# A nanobody on a helical face of a bacterial aspartyl protease

The nanobody covered a patch of a bacterial aspartyl protease built around a short helix with two exposed glutamates, flanked by a strand and a partly hydrophobic loop.

Target sequence: MRIYKVQRIGGLMIVKAYLKGPEAIAYPKLLIDTGSTYTIIAQEILESIGCSPALAEERKRIVTASGYEMLPVVKVQRFSCLGCSVENGHVLAHTFPFGTYVDGLLGMDFLQRFLIDIRPFSGEVILRCETGKKKN

Starting nanobody: EVQLVESGGGLVQTGDSLRLSCAASGSISSFNFAAWFRQAPGKQRELVARVSRKGRQYYADFAKVRFTISRDTAKQTVYLQMSSLRPEDTAVYYCAVFLESKLYWGQGTQVTVSS

Predicted structure:
């Protein structure tokens, strides 16, 4: 296992990811969110790397405070975060309000590959990737 | 930091044409992309059109025939030429650029299409 420490910023646990599309590479800031089933990326980030949500052939339901929404499933060439990489990965696209600090949510579809130790008293989260599964 | 200023919005009639301009504070040829988004009252923001650094263009379905995105690198400006405007095109139109892993937004310009 590899151990990665992230630090709380104003009560949020934020990590930088690597996201590759046909046109460009982005480094979105993602909120670590164990309450989200799916990894969700701002639609504008996905458009900027050439991954259009309008071309999605599949949608997935997410639950919100007001009910549910159907979000497009967007294919990306590579998604890397916390020392783990996924080739030909899938993320959901959504619109975040202007002024939102993060560019998306890192959800359980990605996080489930880690052992997660949440330490609210110290404001730390410790994540451990399965040993030998993903390397550079 | 990149600053963007949209202009060219206004009140027009169904069937009219309008050209939106987005003046940038930096070289627009260095952006990973430039784009126009729009948001109508009570709706989510949606892509209208985008152009990559290499000049590849993409349009939302509603825009494919009626709208054209372009760049003028001499003027550091991104344009949206809109024709055959309809009441459903009424929205605030936002210019956006992507540089070094960050999106930059303009303040928006209102387009209102009366019937």
């Amino acid at each position: 296992m590899r151990i990665y420490k992230v630090q709380r910023i104003g009560g949020l646990m934020i990590v930088k990811a690597y996201l590759k599309g046909p046109e460009a590479i982005a480094y979105p800031k993602l909120l670590i969110d164990t309450g989200s089933t799916y990894t969700i990326i701002a639609q504008e980030i996905l458009e900027s790397i050439g991954c259009s949500p309008a071309l999605a052939e599949e949608r997935k339901r997410i639950v919100t405070a007001s009910g549910y929404e159907m979000l497009p499933v967007v294919k990306v060439q590579r998604f890397s975060c916390l020392g783990c990489s996924v080739e030909n990965g899938h993320v959901l696209a959504h619109t975040f309000p202007f002024g939102t600090y993060v560019d998306g949510l890192l959800g359980m579809d990605f996080l489930q590959r880690f052992l997660i130790d949440i330490r609210p008293f110290s404001g730390e989260v410790i994540l451990r990737c399965e040993t030998g599964k993903k390397k550079n | 930091e990149v600053q963007l200023v949209e202009s060219g919005g206004g009140l027009v009639q169904t069937g009219d044409s309008l050209r939106l301009s987005c003046a940038a504070s930096g070289s627009i040829s260095s952006f990973n992309f430039a784009a126009w988004f729009r948001q109508a009252p009570g709706k989510q923001r949606e892509l209208v059109a985008r152009v990559s650094r290499k000049g590849r263009q993409y349009y939302a379905d509603f825009a494919k025939v009626r709208f054209t995105i372009s760049r003028d690198t001499a003027k550091q400006t991104v344009y949206l030429q809109m024709s055959s405007l309809r009441p459903e095109d009424t929205a605030v139109y936002y210019c956006a650029v992507f540089l070094e892993s960050k999106l930059y937004w303009g303040q928006g310009t209102q387009v209102t299409v009366s019937s």

Numbering runs sequentially along each chain and follows no antibody scheme. All structures were computed, and effects on binding were estimated from them rather than measured.

At the start, the nanobody's Arg45, Arg50 and Arg56 formed salt bridges with target Glu44, Glu47 and Glu23, respectively, while CDR3 lay across the helix and strand. Each step made replacements in the best design so far and was compared with it.

## CDR1 and CDR2 around the helix

Step 1, Phe33→Gln + Arg50→Gln, was predicted to be strongly deleterious. In CDR1, Phe33 had rested against target Glu47 and Ser48, and in CDR2, Arg50 had paired with that same glutamate. The variant could not be placed reliably on the target, perhaps for want of the ring, the charge or both.

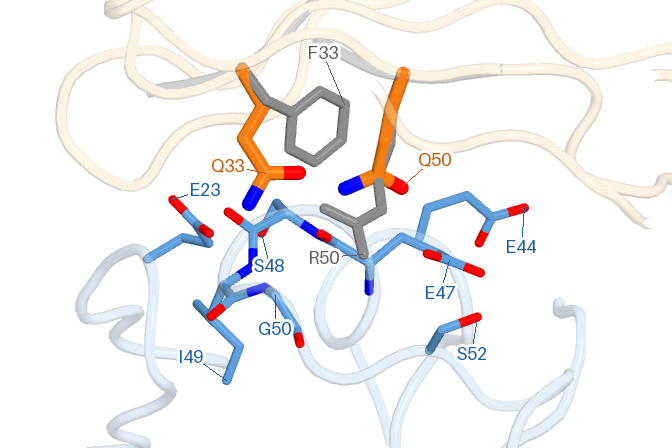
Phe33→Gln + Arg50→Gln overlaid on the earlier pose near target Glu47 and Ser48, with old side chains gray, new ones orange and target residues blue. Here and below, any dashes link polar atoms that lie close in one sampled model; the description keeps to bonds found in a majority of the models.

With Asn32→Ile in step 2, predicted affinity fell. The CDR1 asparagine had no stable partner, whereas isoleucine reached target Ala24. Nanobody Arg50 also gained a salt bridge to target Glu23, while Tyr58 lost its hydrogen bond to target Ser52. This mixed exchange did not clearly explain the decline.

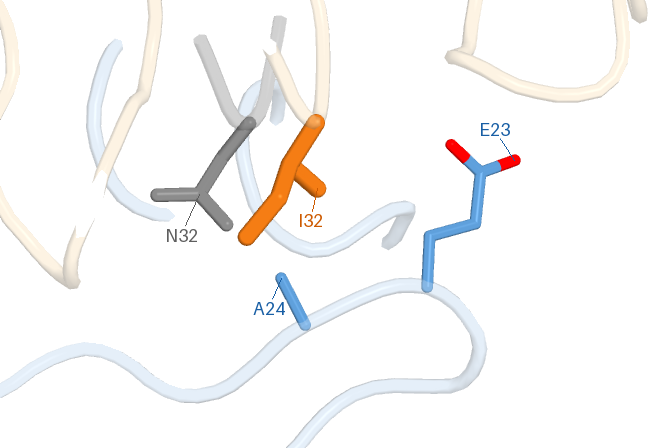
Asn32→Ile beside target Glu23 and Ala24.

Step 3 made Ser52→Tyr + Tyr58→Arg in CDR2, and predicted affinity fell sharply. The nanobody's Ser52 had only grazed target Glu23, while Tyr58 had lain against target Ser52 and Leu55. No dependable binding mode emerged. Crowding at one site and loss of an aromatic surface at the other were both plausible causes.

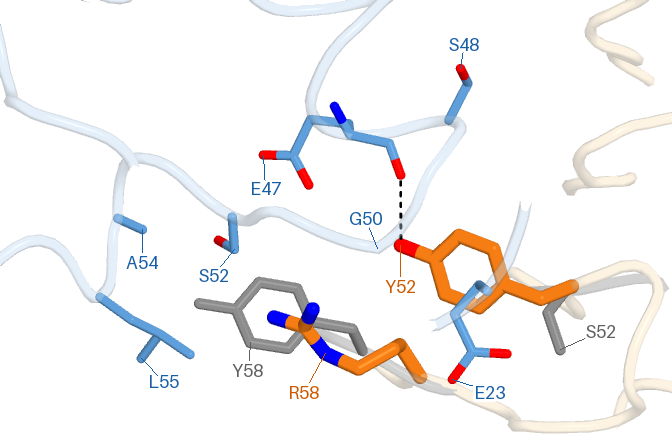
Ser52→Tyr + Tyr58→Arg near target Glu23, Ser52 and Leu55.

Arg50→Phe + Tyr58→Thr + Phe98→Trp, step 4, was predicted to be highly deleterious. It removed the charge facing target Glu47, shrank the side chain over target Leu55 and enlarged the CDR3 ring that had touched target Ala26 and Ser48. The resulting complex was uncertain, and no single replacement could be blamed.

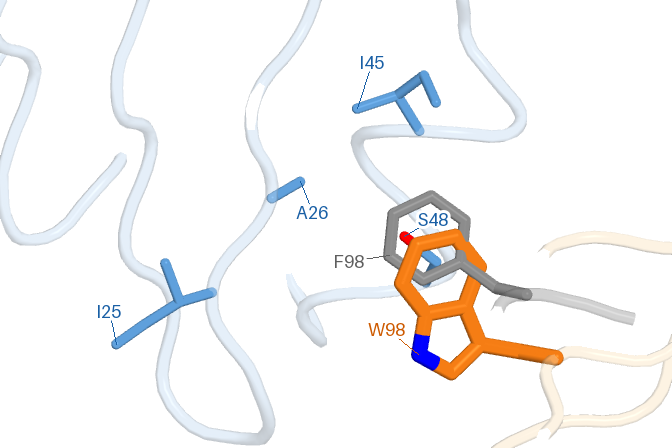
Phe98→Trp among target Ile25, Ala26, Ile45 and Ser48.

In step 5, Arg50→Leu + Ser101→Lys lowered predicted affinity steeply. Leucine could not form the salt bridge to target Glu47, and lysine put a long, charged chain where a small CDR3 serine had met target Tyr27. The model was too uncertain to show new contacts.

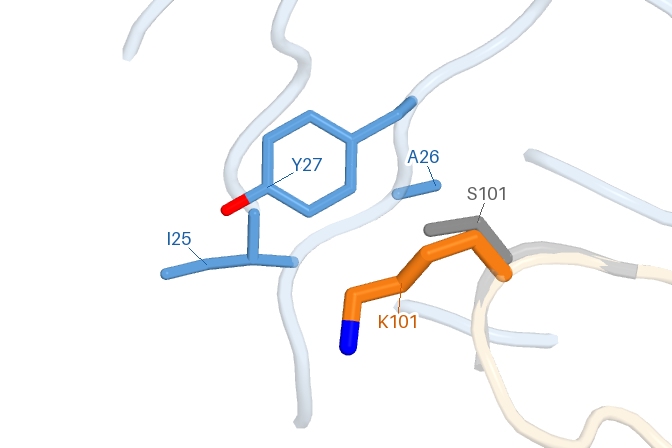
Ser101→Lys overlaid on the earlier pose beside target Ile25, Ala26 and Tyr27.

Step 6 tested Arg50→Tyr alone, and the predicted effect was strongly deleterious. Arginine had both lain along target Glu47 and complemented its charge; with tyrosine, the nanobody had no well-defined placement. This suggested that a bulky, neutral ring was a poor match for that acidic spot.

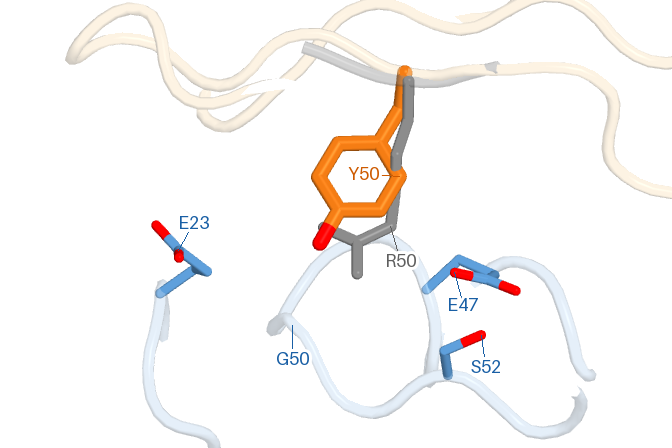
Arg50→Tyr overlaid on the earlier pose near target Glu47, Gly50 and Ser52.

After Asn32→Tyr in step 7, predicted affinity fell. Neither side chain held a lasting contact, but nanobody Tyr58 lost both its hydrogen bond and its packing with target Ser52. As with isoleucine, a larger residue here may have shifted the fit elsewhere.

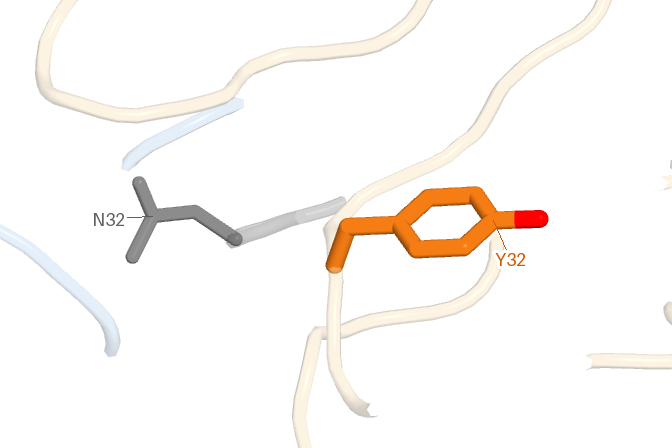
Asn32→Tyr with the old nanobody overlaid on the new pose and no target residue close enough to draw.

## CDR3 and its neighbours between helix and strand

Step 8, Leu103→Met, was predicted to be beneficial. Leucine had touched target Glu44 and Ile45, whereas methionine kept only Glu44, so the contacts did not explain the gain. Nanobody Tyr58 again lost its hydrogen bond to target Ser52, making that loss alone a weak explanation for steps 2 and 7. Met103 was carried forward.

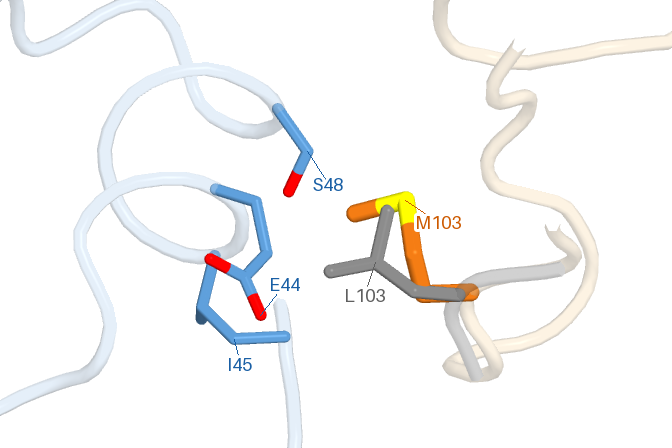
Leu103→Met beside target Glu44, Ile45 and Ser48.

With Ser101→Gly in step 9, predicted affinity fell sharply. Serine had leaned on target Tyr27, and the glycine variant found no reliable position. Glycine removes the side chain and loosens the backbone, which may have unsettled CDR3 in this sequence context.

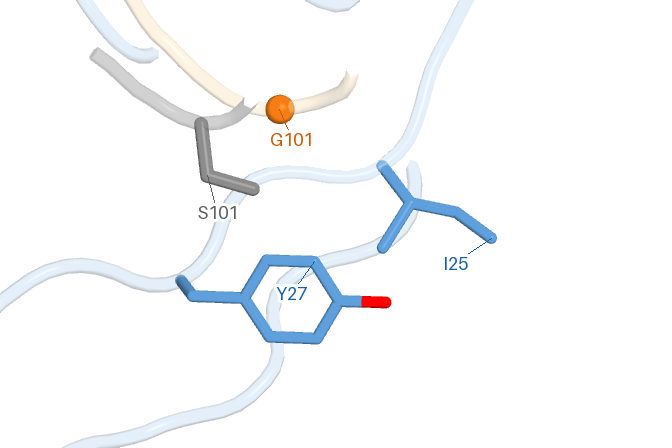
Ser101→Gly near target Ile25 and Tyr27.

Step 10, Ser101→Gly + Lys102→Arg, was likewise predicted to be strongly deleterious. Nanobody Lys102 had no persistent target contact, and exchanging it for another positive residue did not offset the glycine facing target Tyr27. The complex remained ill defined.

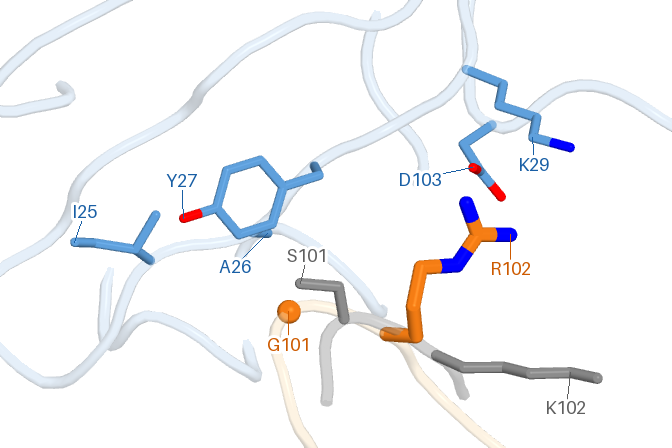
Ser101→Gly + Lys102→Arg near target Tyr27, Lys29 and Asp103.

Phe33→Pro + Arg56→Leu + Tyr58→Gln, step 11, brought a large fall in predicted affinity. The original residues had covered target Glu47 and Ser48, paired with target Glu23 and touched target Leu55, respectively. Proline might also have distorted CDR1, but without a trustworthy complex or single replacements, the causes stayed entangled.

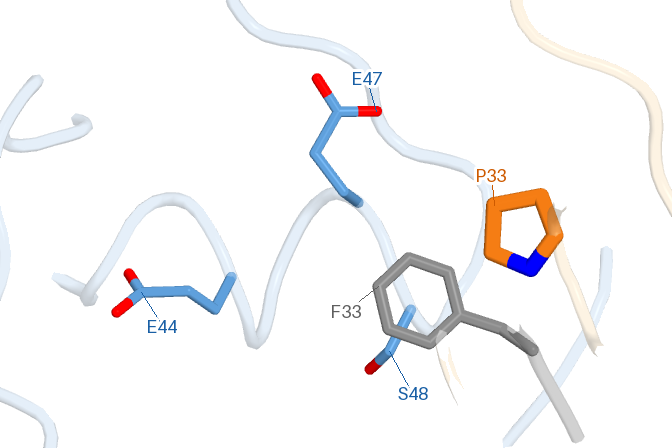
Phe33→Pro beside target Glu44, Glu47 and Ser48.

Step 12 combined Phe98→Leu + Ser101→Gly, and predicted affinity rose. Leu98 kept the contact with target Ser48 but gave up Ala26, while Gly101 traded packing against target Tyr27 for a hydrogen bond between their backbones. Nanobody Phe37 gained contact with target Glu47, and Met103 with target Ile45 and Ser48.

The only difference from step 9 was Leu98, so leucine was decisive when glycine was present. The smaller side chain may have let CDR3 settle against the strand, although it was never tried alone. Both replacements were kept.

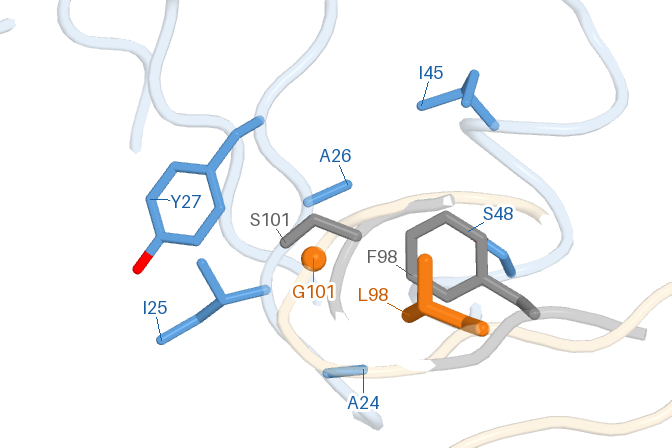
Phe98→Leu + Ser101→Gly near target Ala26, Tyr27 and Ser48.

## The helix end and the Glu23 loop

In step 13, Phe33→Tyr + Ser52→Asn + Arg56→Gly was predicted to be deleterious. Tyr33 preserved the contacts with target Glu47 and Ser48, and Asn52 added a hydrogen bond to target Glu23, but Gly56 lost the salt bridge to that glutamate. Nanobody Arg50 now paired with Glu23 and left target Gly50 and Ser52. The new polar contacts may have been poor compensation for those lost.

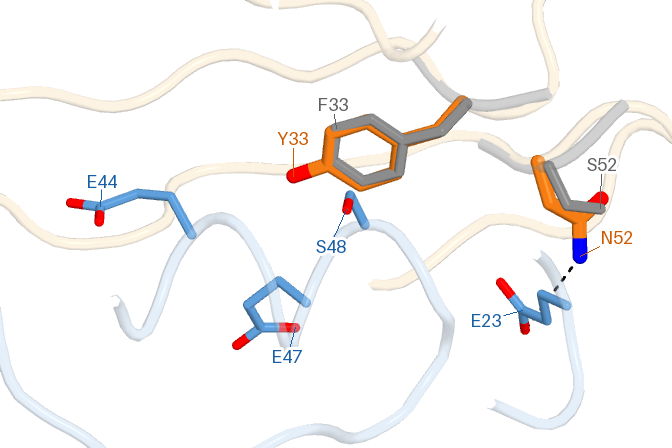
Phe33→Tyr + Ser52→Asn near target Glu23, Glu47 and Ser48.

Step 14 introduced Phe33→Glu + Gly101→Arg + Met103→Phe, and predicted affinity fell steeply. No credible arrangement was found. Glutamate could have been repelled by target Glu47, arginine could have hindered the backbone bond to target Tyr27, and a rigid ring might have fitted poorly against target Glu44 and Ile45.

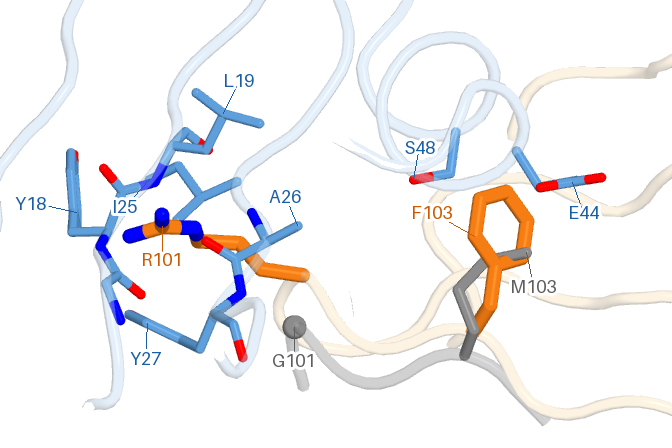
Gly101→Arg + Met103→Phe overlaid on the earlier pose near target Tyr27, Glu44 and Ser48.

Phe33→Thr + Lys102→Arg + Met103→Leu, step 15, was predicted to be beneficial. Thr33 gave up the ring's contact with target Glu47 but stayed against Ser48 and hydrogen-bonded to its backbone, a natural role for a hydroxyl near a helix end. Arg102 had no stable partner, and the restored Leu103 touched target Glu44 and Ile45 but not Ser48. Nanobody Arg50 gained a hydrogen bond to the backbone of target Glu47. The new bonds may have helped, though no replacement was isolated, and all three were retained.

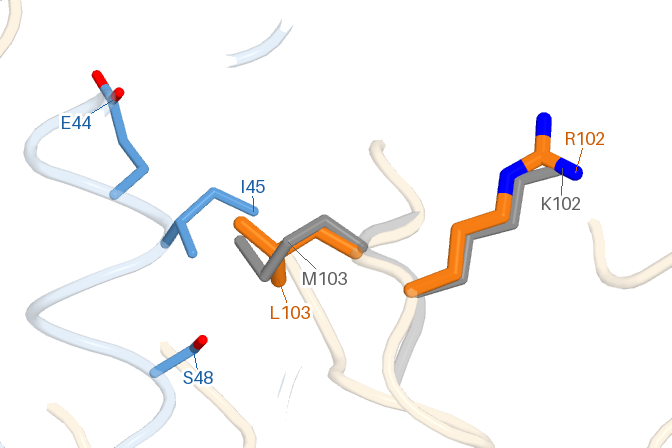
Lys102→Arg + Met103→Leu with target Glu44, Ile45 and Ser48.

With Arg50→Asn in step 16, predicted affinity fell. Asparagine kept the bond to the backbone of target Glu47 but lost the salt bridge, the packing against target Glu47 and Gly50, and the hydrogen bond to target Ser52. Nanobody Tyr58 regained its own bond to that serine, apparently too little to replace arginine's reach and charge.

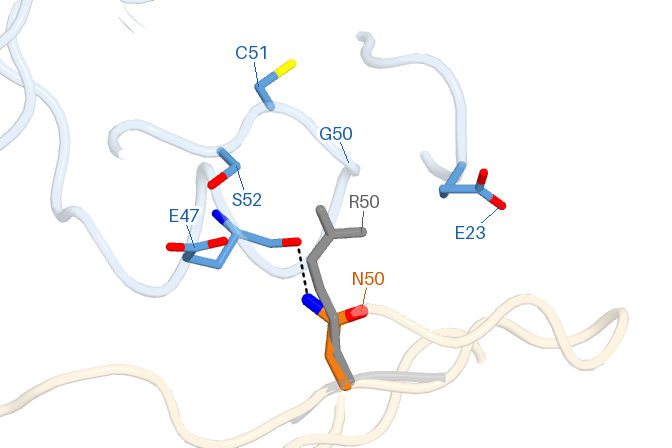
Arg50→Asn near target Glu47, Gly50 and Ser52.

## The interface as a whole

The best design overall came from step 15, with predicted affinity far above the start. Its net replacements were Phe33→Thr + Phe98→Leu + Ser101→Gly + Lys102→Arg.

Final nanobody: EVQLVESGGGLVQTGDSLRLSCAASGSISSFNTAAWFRQAPGKQRELVARVSRKGRQYYADFAKVRFTISRDTAKQTVYLQMSSLRPEDTAVYYCAVLLEGRLYWGQGTQVTVSS

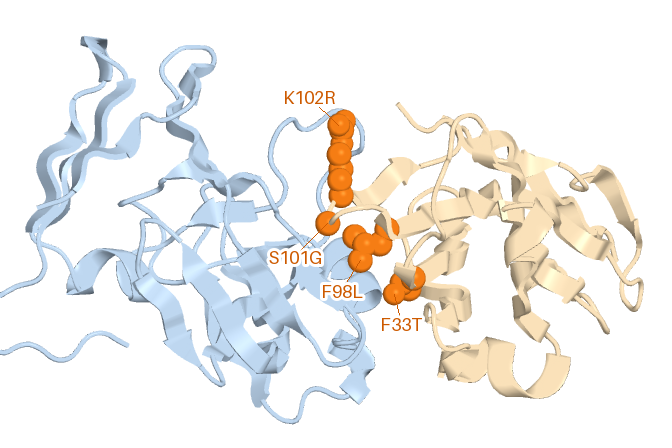
The final complex, with the target pale blue, the nanobody pale orange and side chains that differ from the start as orange spheres.

The predictions favored long, positive side chains facing the target's glutamates. Nanobody Arg50 against target Glu47 was the clearest case, since every variant lacking it fared worse; Arg56 against target Glu23 was replaced only in combinations. The framework contributed contacts that were never tested by replacement, with Arg45 and Trp105 on target Glu44 and Phe98, and Phe37 on the helix.

Elsewhere, the predictions favored compact residues and hydrogen bonds to the target's backbone: nanobody Thr33 at the helix end, and Gly101 against the strand provided Leu98 accompanied it. Position 103 accommodated leucine or methionine, and Tyr58 was best retained, though it was never changed alone. The changes to avoid were neutral replacements for Arg50, bulky hydrophobic residues at position 32, Gly101 alongside the nanobody's Phe98 and, less certainly, long positive side chains at position 101.